A tyrosine in the tail loop of the flagellar protein FlgN is the landmark of this binding site: both the heavy chain (HC) and the light chain (LC) of the starting antibody Fv gather around it. Most of the remaining site lies on helices.

FlgN target: MLIEILKEMQNKYQCIVEIERMTQEIGESLSRNDRTSVQLLLGMRQEVMDKADIHERNMNCLISALPPVEAAQVRDWSKGNDDYKPASPVAERLVERGRNFQFVRKRVIEMDRHISTRLAGKDSYYNR

Starting Fv: VH: EVQLVQSGAEVKKPGESLKISCKGSGYDFTLSRIGWVRQMPGKGLEWMGYINLLDSKTRYSEKFKVQVTISADKSISTAYLQWSSLKASDTAMYYCARSPLITLGIFPYDVWGQGTLVTVSS VL: DIVMTQTPLSLSVTPGQPASISCRSSQSLQGAYWGNLLHWYLQKPGQSPQLLIYEASNNASGVPDRFSGSGSGTDFTLKISRVEAEDVGVYYCMQTRSLPLTFGQGTKVEIK

Backbone model:
Amino acid sequence: MLIEILKEMQNKYQCIVEIERMTQEIGESLSRNDRTSVQLLLGMRQEVMDKADIHERNMNCLISALPPVEAAQVRDWSKGNDDYKPASPVAERLVERGRNFQFVRKRVIEMDRHISTRLAGKDSYYNR
Amino acid sequence: EVQLVQSGAEVKKPGESLKISCKGSGYDFTLSRIGWVRQMPGKGLEWMGYINLLDSKTRYSEKFKVQVTISADKSISTAYLQWSSLKASDTAMYYCARSPLITLGIFPYDVWGQGTLVTVSS
Amino acid sequence: DIVMTQTPLSLSVTPGQPASISCRSSQSLQGAYWGNLLHWYLQKPGQSPQLLIYEASNNASGVPDRFSGSGSGTDFTLKISRVEAEDVGVYYCMQTRSLPLTFGQGTKVEIK
């Protein structure tokens, strides 16, 4: 059960790393006014984002099949929270991957904000 | 300045066809989604659907899927909402709204058109 | 479909007093790789809706600090620390977690 959850989390993590790379390439392509590459990269990034949603759903299904106390612990571990100490090497890997995911996610969000600000102009909701 | 400018108010009879427009300016129209939102008199907001201007794919709320057609002409930065046969119950204010494609996920509508009032009465 | 439920549906506030609007979703609005996909709009009398808060807690550009959003998962709150005359109108929450996109019923805010 935990091994299957860890596999879904690892697949989700690979997706966010790929999303980061594509987001950087979108920014670079915009800077050189390469609309064709931007269009392609946006489509490819959306496919990876859709894959990440599938892995999230699969992981949530697996967690929901656990008893309530265990499910709550695993949800915390998958987000990188180890207030409940992980009881096994697999659980420790889940916590580590959860933390790594959050770190990359934070970078992607910040990069996306910079790109959006340049394109949406004055009325971008990111502009502060 | 980013703007969405909608076509003018319409007074129609039941059974007539109608196509209203939403023209975008001040940004890259093709790197956006244009959504349509209905507001019946004295009522709240209802999402009808959107068109993705990058790939021209549409998504509809099930309630509106058979009732309207969403389309666009990218060459003039314009999106459309169309009925083949209006009903009195289509009387409402119709807004178009933009969501950027570059941002991650499905993002909120951050720029709205002024609205098009459609009145359908005998 | 994700159902969005706002409370109260109507609110009458003395100028300068705080206001609080609740929005509850039938499913979690937490995204896989970004935060809660819950947004707040204000529709002033005779105007189009305008974005106030995106992703539960972030003020949109030009929105005063007296507006704040909070909450996660299924329970969200919009607060106005001091209601001003220009704040009258109907407030809507909207989710973008999944299609179809859905709005709450709206909360009408009036000055007493």
């Amino acid at each position: 059960m935990l091994i299957e959850i860890l596999k879904e989390m690892q697949n989700k993590y690979q997706c966010i790393v790929e999303i980061e790379r594509m987001t950087q390439e979108i920014g670079e392509s915009l800077s050189r006014n390469d609309r064709t590459s931007v269009q392609l990269l946006l489509g490819m990034r959306q496919e990876v984002m859709d894959k990440a949603d599938i892995h999230e759903r699969n992981m949530n299904c697996l967690i929901s099949a656990l008893p309530p106390v265990e499910a709550a612990q695993v949800r915390d571990w998958s987000k990188g929270n180890d207030d409940y100490k992980p009881a096994s090497p697999v659980a420790e890997r889940l916590v580590e991957r959860g933390r790594n995911f959050q770190f990359v996610r934070k970078r992607v969000i910040e990069m996306d904000r910079h790109i959006s600000t340049r394109l949406a102009g004055k009325d971008s909701y990111y502009n502060r | 300045e980013v703007q969405l400018v909608q076509s003018g108010a319409e007074v129609k009879k039941p059974g007539e066809s109608l196509k209203i427009s939403c023209k975008g300016s001040g940004y890259d129209f093709t790197l956006s989604r244009i959504g349509w939102v209905r507001q019946m008199p004295g009522k709240g907001l209802e999402w009808m659907g959107y068109i993705n201007l990058l790939d021209s794919k549409t998504r509809y709320s099930e309630k509106f899927k058979v009732q309207v057609t969403i389309s666009a002409d990218k060459s003039i930065s314009t999106a459309y909402l169309q009925w083949s046969s209006l009903k009195a119950s289509d009387t409402a204010m119709y807004y178009c709204a933009r969501s950027p494609l570059i941002t991650l996920g499905i993002f909120p509508y951050d720029v709205w058109g002024q609205g098009t009032l459609v009145t359908v009465s005998s | 479909d994700i159902v969005m439920t706002q409370t109260p549906l109507s609110l009458s506030v003395t100028p300068g007093q705080p206001a609080s609007i609740s929005c509850r979703s039938s499913q979690s609005l937490q995204g896989a790789y970004w935060g809660n996909l819950l947004h707040w709009y204000l529709q002033k009398p005779g105007q189009s809706p305008q974005l106030l808060i995106y992703e539960a807690s972030n003020n949109a550009s030009g929105v005063p600090d007296r507006f704040s959003g909070s909450g996660s998962g299924t329970d969200f709150t919009l607060k106005i620390s001091r209601v001003e005359a220009e704040d009258v109108g109907v407030y809507y929450c909207m989710q973008t977690r999944s299609l179809p996109l859905t709005f709450g019923q709206g909360t009408k805010v009036e000055i007493k």

Every structure here is modeled and every verdict on binding is predicted from those models, with nothing measured. Numbering runs sequentially along each chain. Antibody residues are marked HC or LC, and unmarked ones, such as that tyrosine, Y125, belong to FlgN. Each variant is compared with the parent sequence, the best design up to that point.

## Variant 1

What do HC I102L and LC R97K do, when the CDR-H3 isoleucine lies among L30, L42, I115 and L119 and the CDR-L3 arginine only grazes D53? Predicted binding is about the same, and the parent sequence stays. Leucine keeps those hydrophobic partners and a backbone hydrogen bond to R45, while lysine makes no lasting contact. The arginine probably contributes little at this stage.

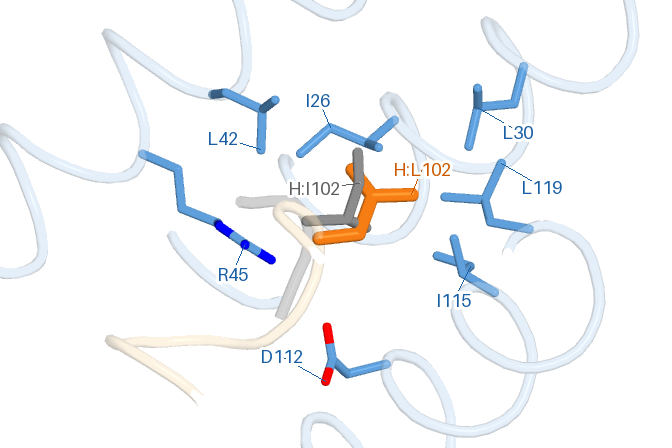
HC I102L beside L30, L42, I115 and L119, with the old side chain gray, the new one orange and target residues blue. Only one of the repeated predictions is pictured each time, with dashes for its possible hydrogen bonds; the text counts only contacts that most of the models share.

## Variant 2

In CDR-L1, LC Y33 touches I16, M49 and A52, and in CDR-L2, LC N59 rests on R128. What follows from LC Y33L with LC N59R? The variant is a better predicted binder and becomes the parent sequence. Leucine gives up a hydrogen bond to the M49 backbone but meets I16, I19, M49 and F101, and the arginine gains a backbone hydrogen bond with R128. Leucine may fit this greasy patch better, though either mutation could be responsible.

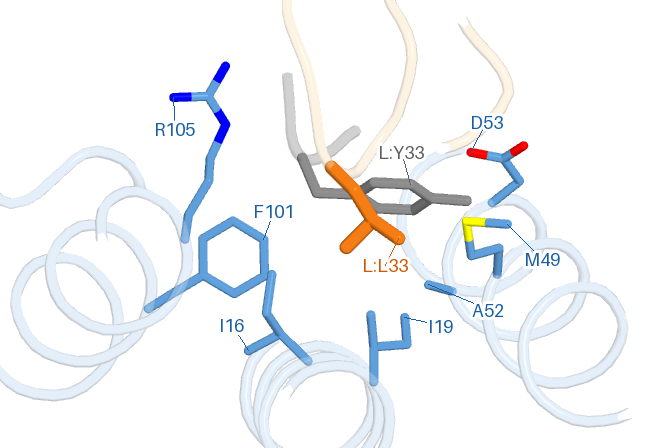
LC Y33L among I16, I19, M49, A52 and F101.

## Variant 3

How does LC G31T fare, at a CDR-L1 glycine that just brushes D53? The predicted effect is positive, and the mutation is carried forward. Threonine hardly touches D53 either, but LC W34 now reaches I19 and V108, while LC L33 leaves I19. The branched side chain may help indirectly by restricting the loop's shape.

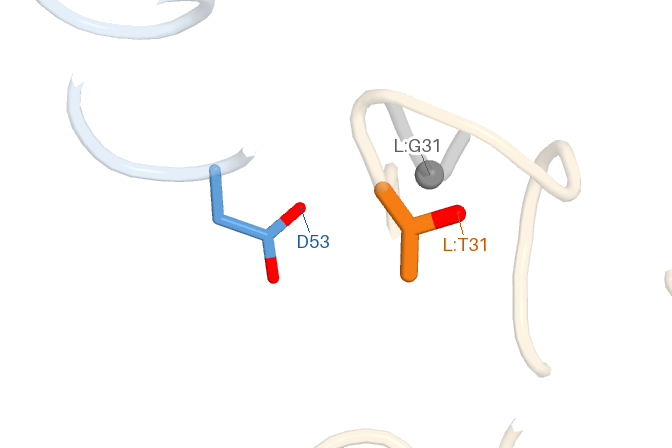
LC G31T near D53.

## Variant 4

In CDR-H1, HC T30 hydrogen-bonds to R35. What happens with HC T30S? The prediction scarcely moves, so threonine stays. Serine makes the same bond, suggesting that the hydroxyl matters more than the methyl group.

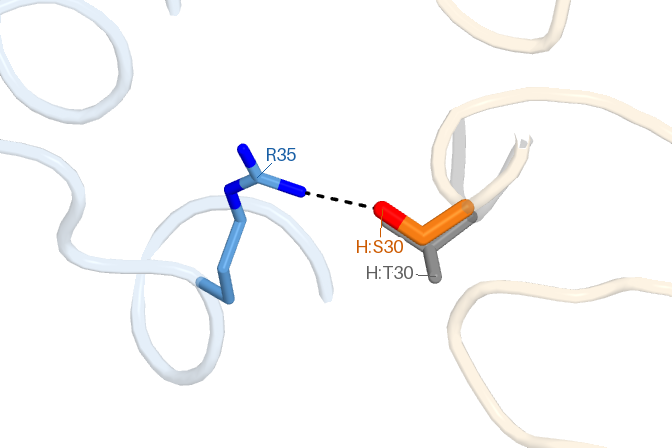
HC T30S next to R35.

## Variant 5

What comes of HC V111W with LC R97N, given that the valine has no stable contact and the arginine now forms a salt bridge with D53, close to the like-charged R57? The result is a predicted loss, and both are dropped. Neither new residue engages FlgN. Losing the salt bridge is the likely cost, one that the earlier lysine variant did not face, though tryptophan could also disturb CDR-H3.

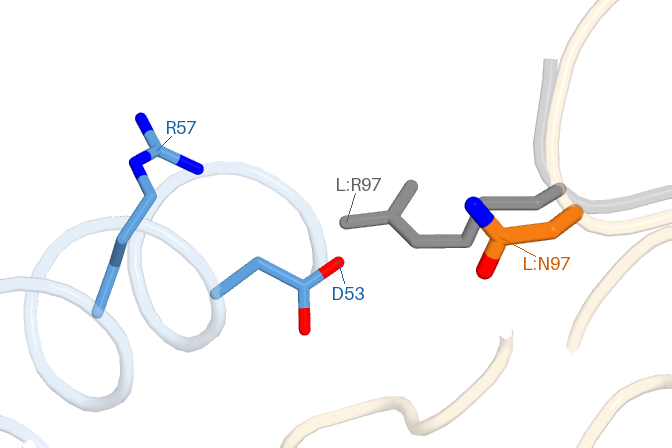
LC R97N with D53 and R57.

## Variant 6

HC D28 in CDR-H1 forms a salt bridge with R35, and HC L104 in CDR-H3 nestles among R45, M49, V108, I109 and D112. How do HC D28N and HC L104F compare? They make a poorer predicted binder, and the parent sequence stands. Asparagine only skims R35 and L119, whereas phenylalanine keeps leucine's partners. That points to the missing charge, without excluding a cost from the larger ring.

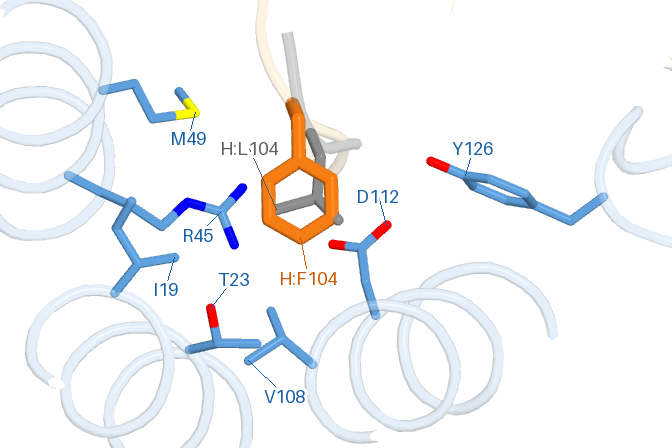
HC L104F among R45, M49, V108 and D112.

## Variant 7

HC F107 in CDR-H3 leans on Y125. In CDR-L1, LC A32 touches A52, D53 and E56, and LC W34 covers I19, M49, V108 and I109. What is the effect of HC F107G, LC A32V and LC W34E together? They bring a predicted gain and all enter the parent sequence.

Valine adds contact with F101 and a backbone hydrogen bond to R105. Glycine nearly lets go of Y125, and glutamate loses tryptophan's packing and sits near the like-charged D112. Elsewhere, HC P108 meets Y125, LC L33 regains I19 and HC I102 makes a backbone hydrogen bond to S116. The loops may settle more favorably, but the contacts do not clearly explain the gain.

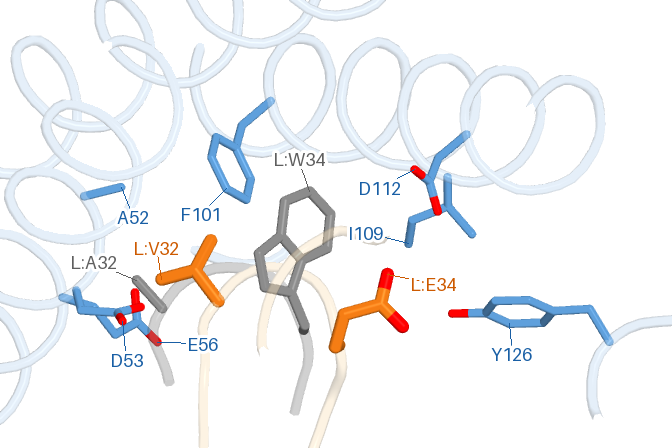
LC A32V and LC W34E with A52, D53, E56, F101, I109 and D112.

## Variant 8

What if HC T30I replaces the threonine bonded to R35, while HC D55F replaces a CDR-H2 aspartate lying against Q39? The predicted effect is strongly negative, and neither is kept. Isoleucine cannot offer R35 a hydroxyl, phenylalanine still touches Q39, and HC L31 loses contact with L30. Since serine is tolerated at HC position 30, the lost hydrogen bond is a plausible cause, although phenylalanine's bulk may contribute.

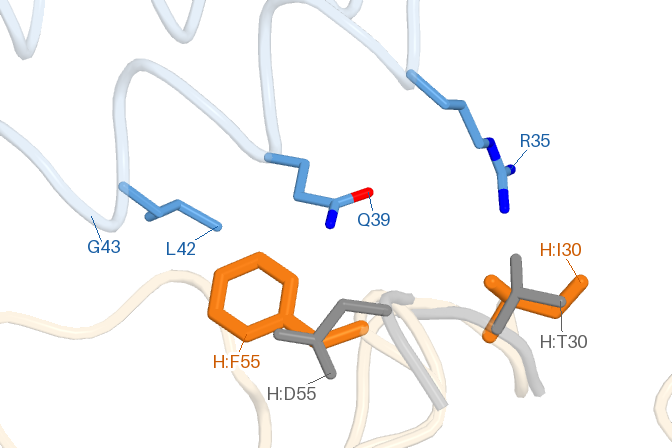
HC D55F and HC T30I near R35, Q39 and L42.

## Variant 9

Does HC Y27H matter, at a CDR-H1 tyrosine in glancing contact with A120? Predicted binding is essentially unchanged, and tyrosine remains. Histidine has no persistent contact, so this position appears peripheral.

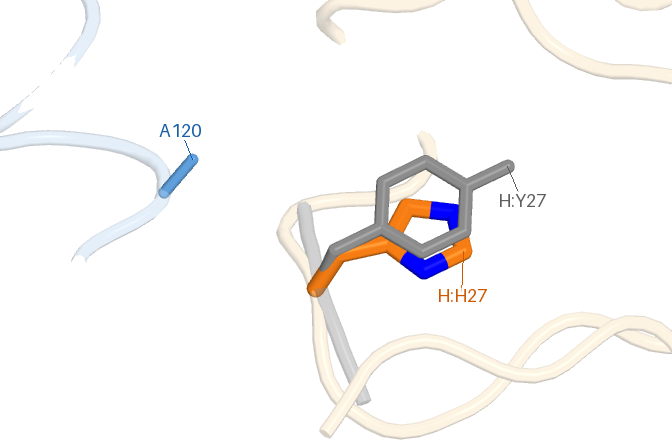
HC Y27H near A120.

## Variant 10

LC V32 contacts A52, D53, E56 and F101, and LC L33 contacts I16, I19, M49 and V108. How does the site take LC V32W with LC L33W? This pair is a poorer predicted binder and is set aside. LC W32 spreads onto I16 and I19, while LC W33 retains only M49 and loses its backbone hydrogen bond to R105. Adjacent large rings probably compete for the patch that leucine fills.

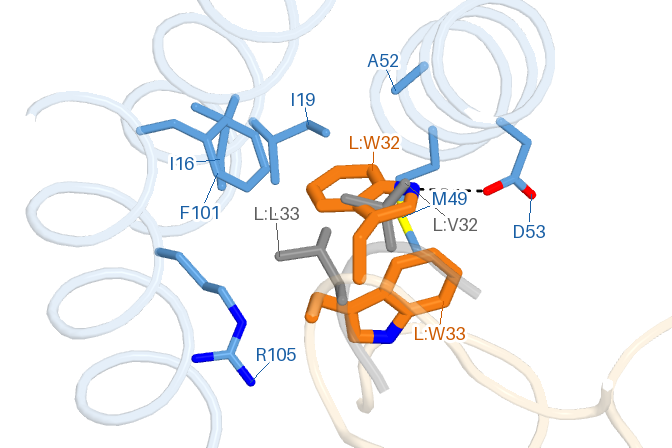
LC V32W and LC L33W among I16, I19, M49, D53 and R105.

## Variant 11

With HC D55 against Q39 and LC L99 in CDR-L3 making no regular contact, what do HC D55S and LC L99I change? The predicted effect is neutral, and the parent sequence holds. Serine still touches Q39 and isoleucine stays off the target. A negative charge seems unnecessary at HC position 55.

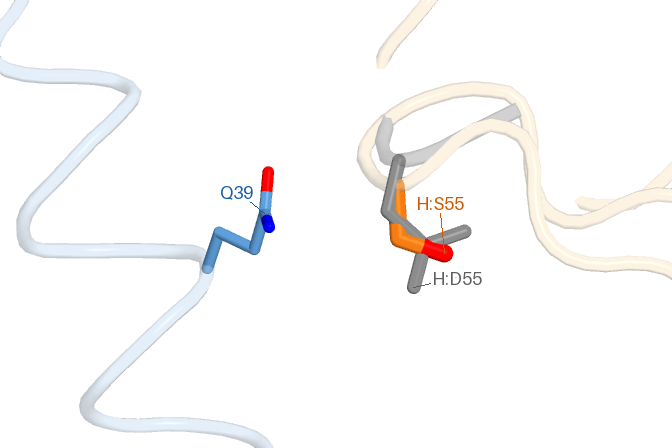
HC D55S beside Q39.

## Variant 12

HC L54 in CDR-H2 lies along R35, V38 and Q39, and HC T103 in CDR-H3 has a backbone hydrogen bond to R45. Where do HC L54V and HC T103L lead? To a large predicted loss, so both are discarded. The shorter valine reaches only Q39. The new leucine presses on R45 and D112, its backbone bond moves to D112, and neighboring HC I102 loses L30 and L42. Disrupted hydrophobic packing is the likely cost, but the mutations cannot be separated.

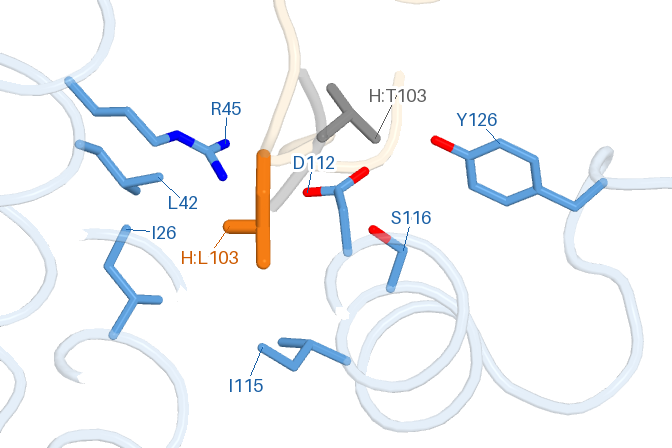
HC T103L with L42, R45 and D112.

## Variant 13

What does HC I102L do alone, now that the isoleucine touches L30 and L42 and has a backbone hydrogen bond to S116? The variant is level with the parent sequence in predicted binding and is not adopted. Leucine keeps the packing without the bond. As in variant 1, either aliphatic shape seems to serve.

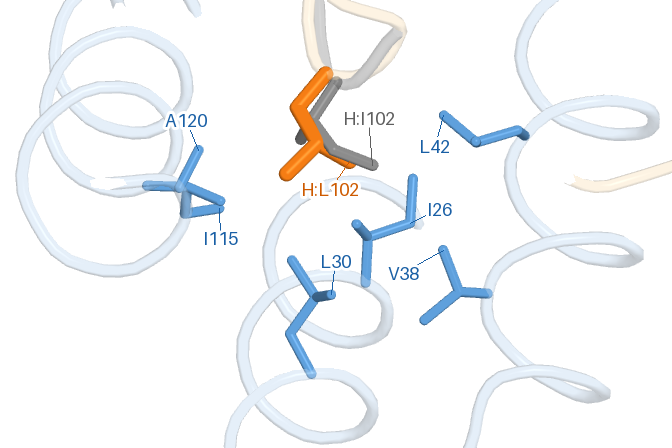
HC I102L among I26, L30, L42 and I115.

## Variant 14

LC A60 in CDR-L2 has no consistent contact with FlgN. What does LC A60L bring? There is no appreciable predicted change, and alanine stays. Leucine reaches Y125 and R128, but framework residue LC L51 loses Y125, so one contact may simply replace another.

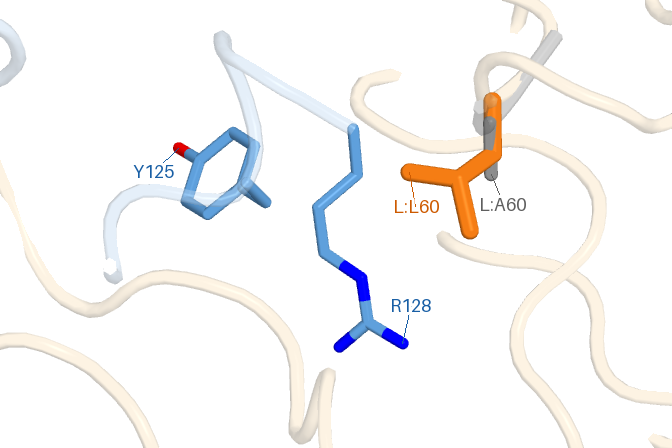
LC A60L beside Y125 and R128.

## Variant 15

HC Y27 grazes A120, HC T103 has its backbone bond to R45, and HC D110 in CDR-H3 rests on Y125. How do HC Y27Q, HC T103Y and HC D110K perform together? Predicted binding stays about even, and none is retained. Glutamine brushes L119, tyrosine keeps the R45 bond and reaches Y125, and lysine hydrogen-bonds to the backbones of D123 and S124. Bonds to a loop may barely repay the cost of displacing water.

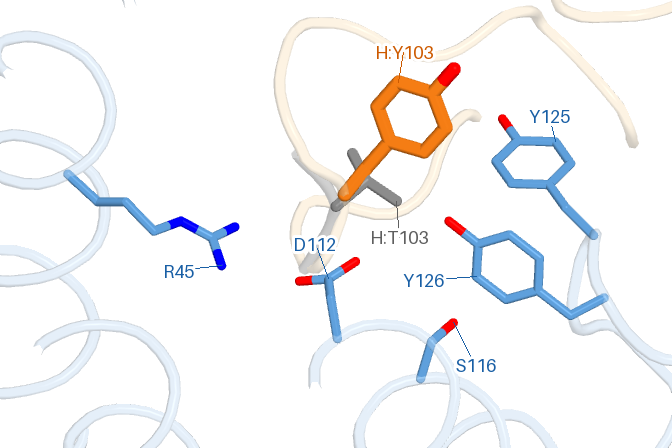
HC T103Y with R45, D112 and Y125.

## Variant 16

LC V32 touches A52, D53, E56 and F101, while LC G35, further along CDR-L1, scarcely meets R105. What results from LC V32A with LC G35I? A better predicted binder emerges and becomes the parent sequence. Alanine gives up F101 and the backbone bond to R105, isoleucine settles against I109, and LC E34 gains a salt bridge with R105 and a hydrogen bond to Q102. The pair plausibly reshapes the loop so that glutamate finds a complementary charge.

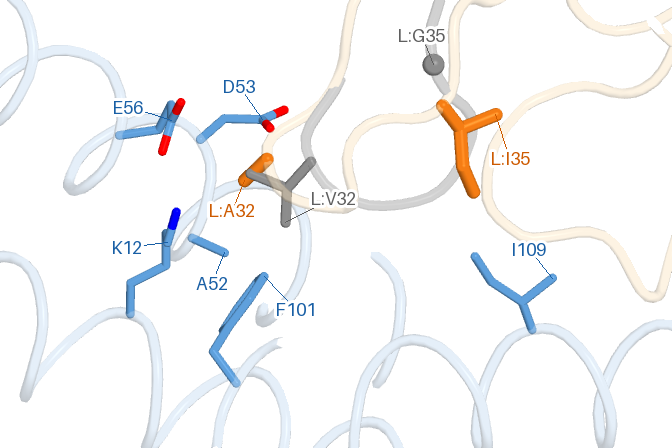
LC V32A and LC G35I with A52, D53, E56, F101 and I109.

## Variant 17

HC L104 sits among R45, M49, V108, I109 and D112, and LC L33 lies on I16 and I19. What do HC L104Y and LC L33G do? The predicted effect is negative, so both leucines stay. Tyrosine shifts to I19 and M49, with a backbone hydrogen bond to D112. Glycine loses leucine's packing and its backbone bond to R105. A poorer hydrophobic fit at either position could account for the loss.

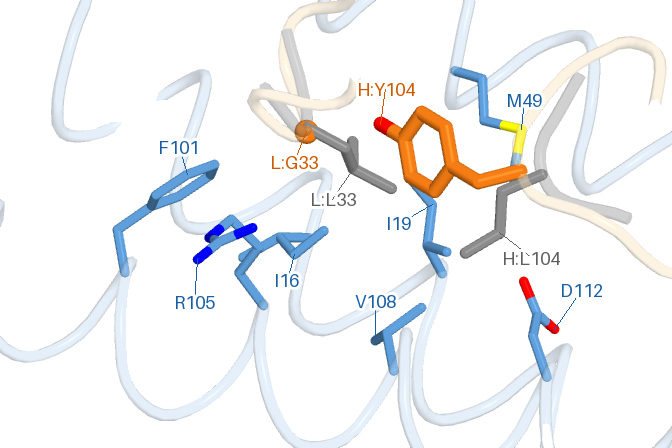
HC L104Y and LC L33G among I16, I19, M49, R105 and D112.

## The overall best

Variant 16 leads the series and is a far better predicted binder than the start, with a confidently modeled interface. It carries HC F107G and, on the LC, G31T, Y33L, W34E, G35I and N59R.

Final Fv: VH: EVQLVQSGAEVKKPGESLKISCKGSGYDFTLSRIGWVRQMPGKGLEWMGYINLLDSKTRYSEKFKVQVTISADKSISTAYLQWSSLKASDTAMYYCARSPLITLGIGPYDVWGQGTLVTVSS VL: DIVMTQTPLSLSVTPGQPASISCRSSQSLQTALEINLLHWYLQKPGQSPQLLIYEASNRASGVPDRFSGSGSGTDFTLKISRVEAEDVGVYYCMQTRSLPLTFGQGTKVEIK

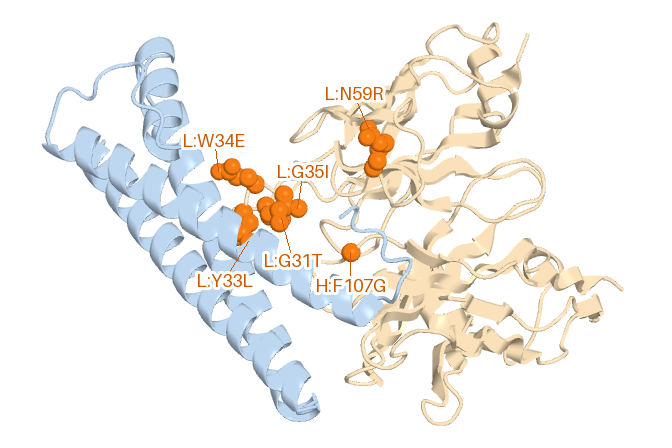
The whole final complex, with FlgN pale blue, the antibody pale orange and side chains that differ from the start as orange spheres.

## What FlgN wants from a binder

The predictions favor aliphatic side chains against the helices: isoleucine or leucine at HC 102 for L30 and L42, leucine at HC 104 for M49 and V108, leucine at HC 54 for V38, and leucine at LC 33 for I16 and I19. CDR-L1 also does well with isoleucine at LC 35 and threonine at LC 31, the latter being the only predicted gain traced to a single mutation.

Around this core, they favor matched polar partners: aspartate at HC 28 and a hydroxyl at HC 30 for R35, arginine at LC 97 for D53, and glutamate at LC 34 for R105. Y125 is held by HC P100, HC P108, HC D110, LC L51 and LC Y54, and variants aimed at no other region than the tail need not gain from added contact, as LC A60L shows in the model.

The predicted losses all come from paired mutations, so the cautions are tentative. They argue against removing the partners of R35 or D53, shortening HC L54 or LC L33, and placing bulky aromatics at HC 55, at HC 104 or side by side at LC 32 and LC 33.